# Editing a minibinder against the amyloid-beta precursor protein E1 domain

The target was the E1 domain of mouse amyloid-beta precursor protein.

Target sequence: LLAEPQIAMFCGKLNMHMNVQNGKWESDPSGTKTCIGTKEGILQYCQEVYPELQITNVVEANQPVTIQNWCKRGRKQCKTHTHIVIPYRCLVGEFVSDALLVPDKCKFLHQERMDVCETHLHWHTVAKETCSEKSTNLHDYGMLLPCGIDKFRGVEFVCCPL

Starting binder: SDEEDFEIAEKEILSFYEELINNPKDFSKEDIKEFLEYLEELMEELPEYFFYFLFYYKKIKQFLKR

All structures and outcomes here were computed predictions, untested by experiment.

## Design 1: Gln62 to Lys

Binder Gln62, in helix 3, hydrogen-bonded to the backbone of target Ser97 and Ala99. With Lys there, the binder's predicted hold was about unchanged. Lys62 bonded to the backbone of target Val96 and formed a salt bridge with target Asp98, apparently an even trade. The starting binder remained the current lead.

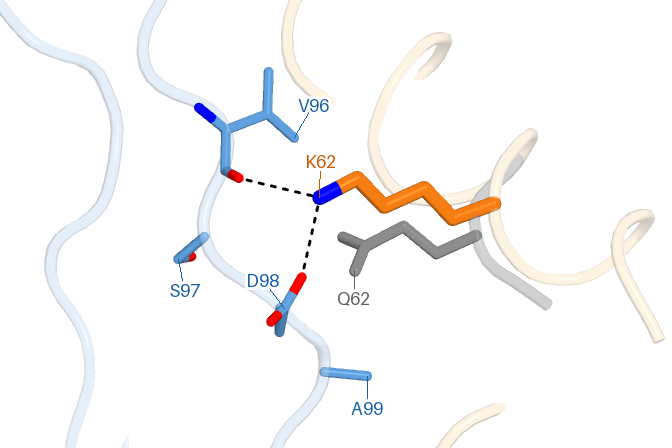
Gln62 to Lys near target Val96, Ser97, Asp98 and Ala99, with the old side chain gray, the new orange and target residues blue. Throughout, dashed lines are the polar contacts of just the one model drawn; the text counts only contacts that most of the models share.

## Design 2: Glu18 to Ser, Ile21 to His, Lys58 to Asn

In helix 1, Glu18 and Ile21 lay against target Phe108, with Ile21 also touching target Leu100. In helix 3, Lys58 formed a salt bridge with target Glu94. According to the model, these edits likely enhanced binding, and all entered the current lead.

Ser18 only grazed the target, His21 stayed on target Phe108, and Asn58 lost the bridge. Binder Asn22 gained packing and a backbone hydrogen bond with target Phe108, a possible source of the joint gain.

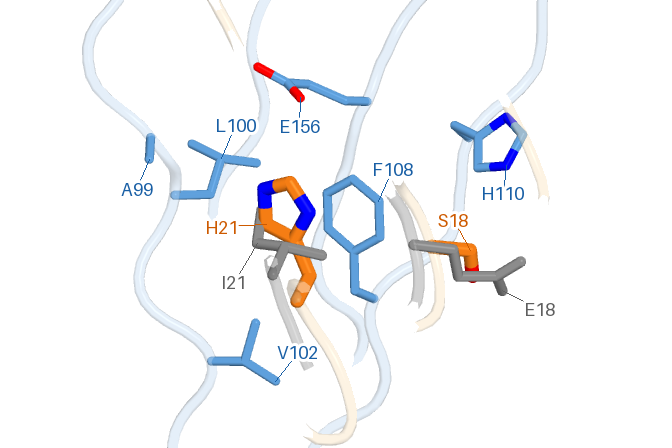
Ile21 to His and Glu18 to Ser near target Leu100, Phe108 and His110.

## Design 3: His21 to Arg

His21 rested on target Phe108. Arg was predicted to be an affinity-reducing change and was dropped. It added a salt bridge to target Glu156 and a backbone bond to target Leu100, but binder Gln62 and Phe63 lost their contacts with target Ala99. The long side chain may have intruded on helix 3's footing.

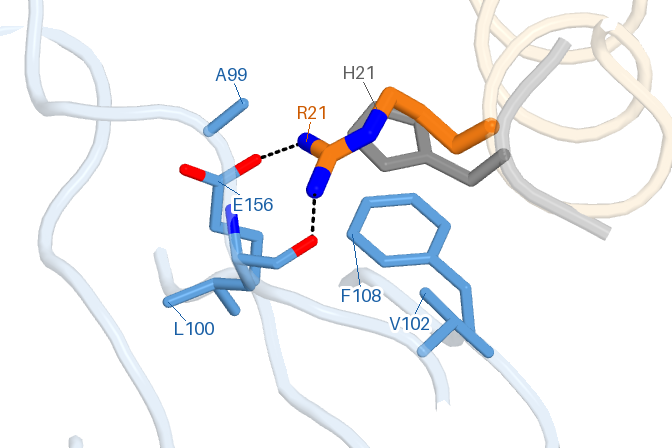
His21 to Arg near target Ala99, Leu100 and Glu156.

## Design 4: Ser18 to Lys, His21 to Tyr, Arg66 to Gly

Ser18 grazed target Phe108 and His110, His21 touched the former, and terminal Arg66 had no steady partner. Placed in the current lead, the edits shifted predicted binding unfavorably. Lys18 met target His110 and Tyr21 reached target Leu100 and Val102, but helix 3 again lost contacts with target Ala99. No edit could be blamed alone.

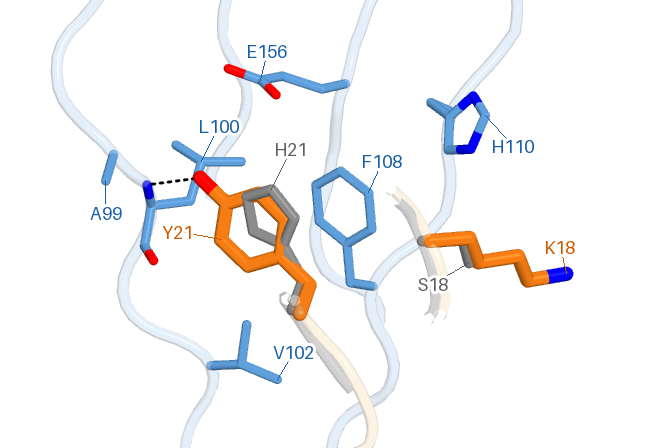
His21 to Tyr and Ser18 to Lys near target Leu100, Val102 and His110.

## Design 5: Ser18 to Glu, His21 to Thr

Both old residues bordered target Phe108, Ser18 only lightly. In this variant, the modelled hold was weaker. Glu18 hydrogen-bonded to target His110 and Thr21 still touched target Phe108. Losing the His ring may have outweighed the new bond, though the edits were not separated.

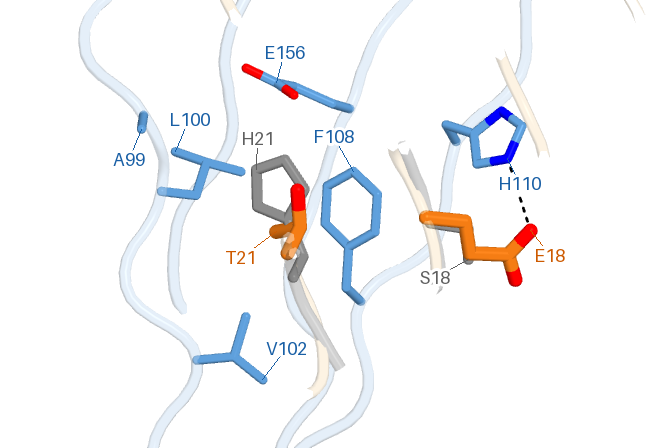
His21 to Thr and Ser18 to Glu near target Phe108 and His110.

## Design 6: His21 to Ser

Here His21, on target Phe108, changed alone. The model indicated that Ser likely diminished binding, so His stayed. Ser21 kept the contact but presumably offered the aromatic ring too little surface.

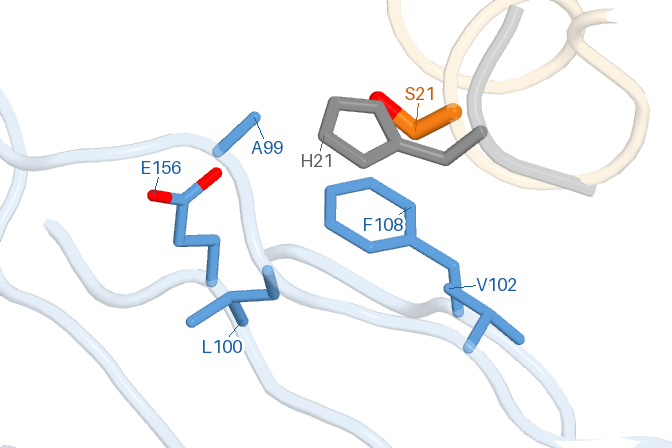
His21 to Ser near target Val102 and Phe108.

## Design 7: Lys59 to Arg

Lys59, in helix 3, hydrogen-bonded to target Ser97 and formed a salt bridge with target Glu156. Arg was computed to be slightly affinity-enhancing and joined the current lead. It kept those interactions and added a bond to the backbone of target Asp98, plausibly because its guanidinium group can donate hydrogen bonds in several directions.

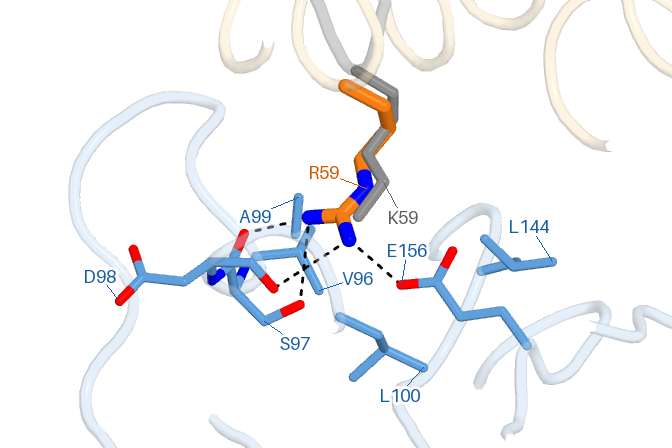
Lys59 to Arg near target Ser97, Asp98 and Glu156.

## Design 8: Glu12 to Ile, His21 to Ser, Arg59 to Lys

Glu12, in helix 1, had no steady target contact. His21 now touched target Val102 and Phe108, while Arg59 held target Ser97, Asp98 and Glu156. Together the edits shifted predicted binding sharply downward. Ser21 missed target Val102 and Lys59 missed target Asp98. Both had been the poorer option in single comparisons, so their costs may have combined; the role of Ile12 was unknown.

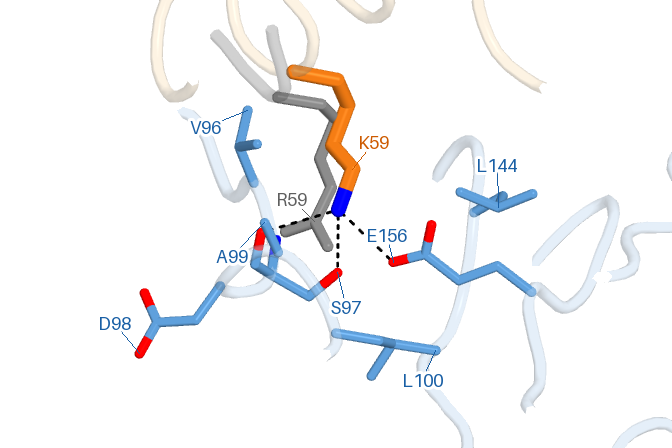
Arg59 to Lys near target Ser97, Asp98 and Glu156.

## Design 9: Leu54 to Lys

Leu54, in helix 3, leaned on target Glu94. In the Lys variant, the predicted hold was essentially unchanged, and Leu stayed. Lys54 merely brushed that glutamate without forming a salt bridge, suggesting a contact of little weight.

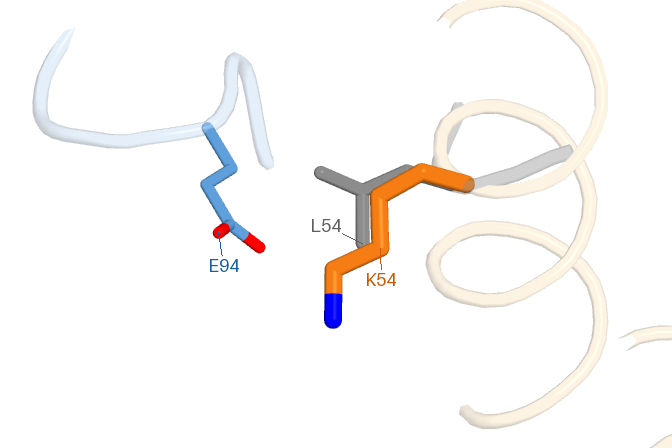
Leu54 to Lys near target Glu94.

## Design 10: His21 to Ile

His21 sat against target Val102 and Phe108. By the model's account, restoring Ile likely diminished binding greatly. The binder could not be placed reliably, so no contacts explained the loss. Ile had been accommodated in the starting binder, suggesting that its effect depended on the other edits.

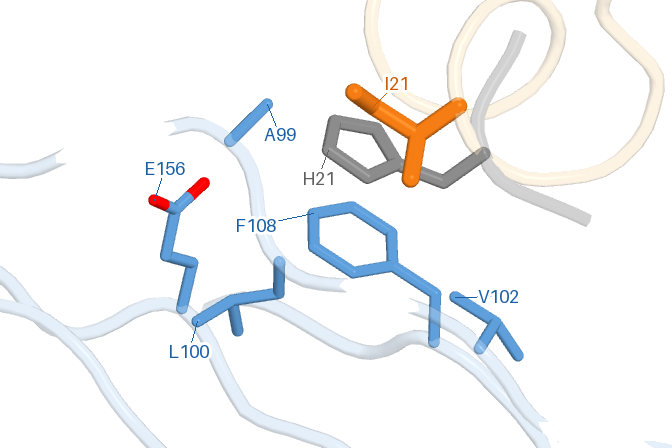
His21 to Ile, with target Val102 and Phe108.

## Design 11: Lys29 to Asp, Glu48 to Ser, Arg59 to Lys

Lys29 in helix 2 and Glu48 in a loop lacked steady target contacts, whereas Arg59 engaged target Ser97, Asp98 and Glu156. The combination was predicted to reduce affinity. Lys59 again lacked the backbone bond to target Asp98, consistent with a preference for Arg, although the other edits may have contributed.

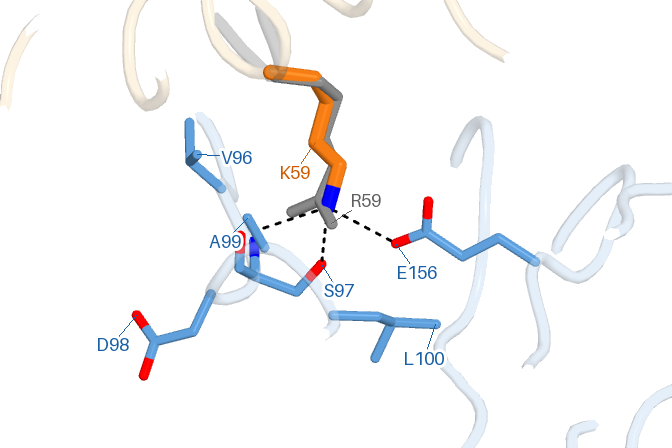
Arg59 to Lys beside target Ser97, Asp98 and Glu156.

## Design 12: Asn58 to His

Asn58 hydrogen-bonded to target Glu94. In the current lead, His probably shifted modelled binding unfavorably and was not kept. His58 and binder Leu54 both left target Glu94 for Phe95, perhaps a poorer fit for the polar ring.

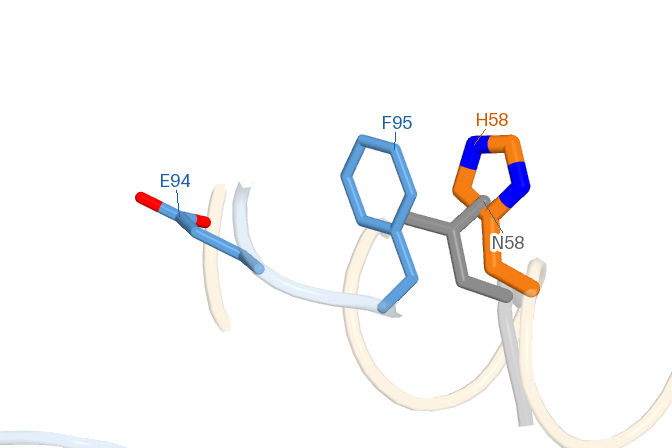
Asn58 to His near target Glu94 and Phe95.

## Design 13: Ser18 to Tyr

Ser18 made only glancing contact with target Phe108 and His110. With Tyr, the predicted hold was probably weaker, and Ser stayed. Tyr18 hydrogen-bonded to target Lys107 and lay against target His110, but binder Arg59 lost its backbone bonds to target Ser97 and Asp98. The added bulk may have nudged the binder out of position.

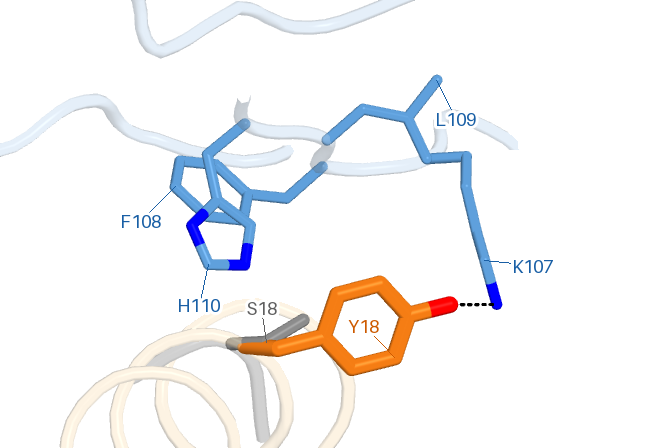
Ser18 to Tyr near target Lys107, Phe108 and His110.

## Design 14: Asn58 to Leu

Leu replaced the amide that bonded to target Glu94. The model suggested little or no effect on binding, and Asn stayed. Leu58 settled against target Phe95, where hydrophobic packing may have offset the lost bond.

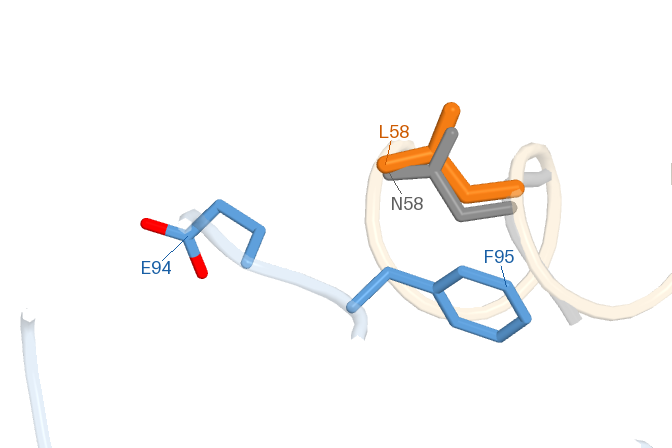
Asn58 to Leu near target Glu94 and Phe95.

## Design 15: Lys33 to Glu, Lys65 to Arg

Neither Lys33 in helix 2 nor Lys65 in helix 3 touched the target steadily. The pair was predicted to be affinity-enhancing and entered the current lead. The new residues made no steady target contacts either, leaving the gain unexplained and the credit undivided.

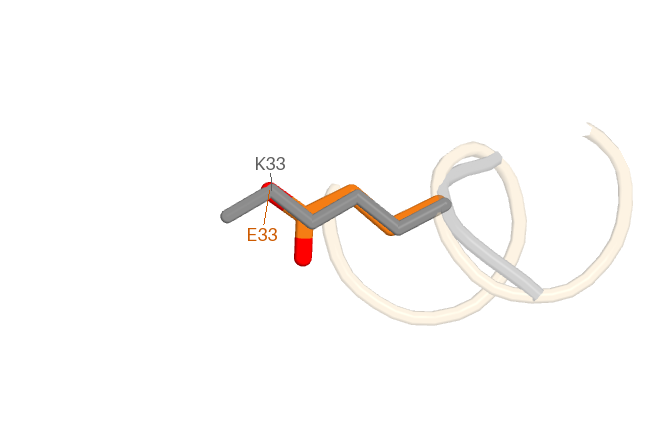
Lys33 to Glu, with no target residue close enough to draw.

## Design 16: Tyr17 to Phe, Phe55 to Ser, Arg59 to Leu

Tyr17, in helix 1, and Arg59 both bonded to target Glu156. Phe55, in helix 3, nestled against target Val96, Leu144, Leu145 and Pro146. Introduced into the current lead, the edits shifted predicted binding far for the worse.

The binder docked differently: Phe17 touched target Val102 and Phe108, Ser55 skimmed target Ala99, and Leu59 met target Leu101. Removing a hydrophobic anchor along with the partners of target Glu156 probably undid the original arrangement.

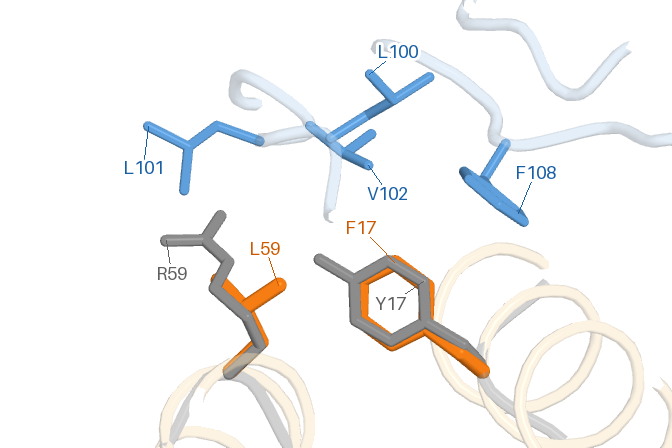
Arg59 to Leu and Tyr17 to Phe near target Leu101, Val102 and Phe108, with the old binder laid onto the new pose.

## Design 17: Ile32 to Val, Gln62 to Lys

Ile32, in helix 2, had no steady target partner, while Gln62 bonded to the backbone of target Ser97 and Ala99. In this variant, the computed hold was far weaker. Lys62 kept the bond to target Ser97 but left target Asp98 and Ala99 for Phe95. Since Lys62 had been neutral in design 1, the loss may have reflected Val32 or the changed background.

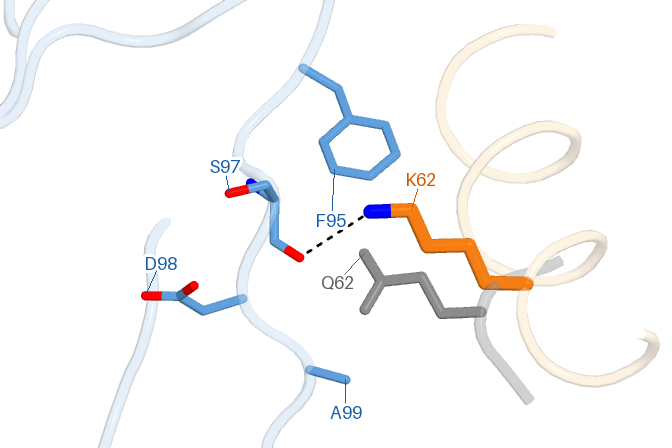
Gln62 to Lys near target Phe95, Ser97 and Ala99.

## The final design

Design 15 was the best overall, with far better predicted binding than the start. It carried Glu18 to Ser, Ile21 to His, Lys33 to Glu, Lys58 to Asn, Lys59 to Arg and Lys65 to Arg.

Final binder: SDEEDFEIAEKEILSFYSELHNNPKDFSKEDIEEFLEYLEELMEELPEYFFYFLFYYNRIKQFLRR

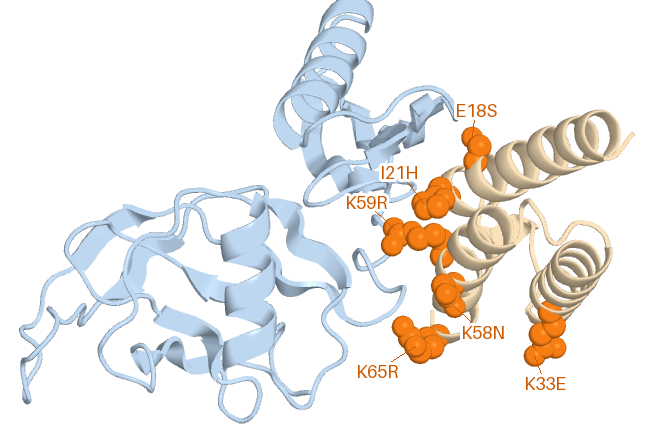
The final complex, with the target pale blue, the binder pale orange and side chains that differ from the start as orange spheres.

## What the predictions favored

On helix 1, the predictions favored His21 against target Val102 and Phe108, over Arg, Ser or Ile. Binder Tyr17 and Asn22 combined packing on target Phe108 with hydrogen bonding, and Leu14 covered target His110 and Glu112. A small residue seemed preferable at binder position 18, on weaker evidence.

On helix 3, the favored design set aromatic Tyr52, Phe55 and Tyr56 on the hydrophobic patch around target Leu145. Arg59, slightly preferred to Lys, paired with target Glu156 and joined binder Gln62 in bonding to the target loop from Ser97 to Ala99. Binder positions 54 and 58 tolerated Lys and Leu respectively, and Glu33 with Arg65 helped without steady target contact.

The predictions argued against stripping the Tyr17 hydroxyl, Phe55 ring and Arg59 charge together, and against larger residues at binder positions 18 and 21 that gained local contacts while helix 3 lost bonds to the target loop.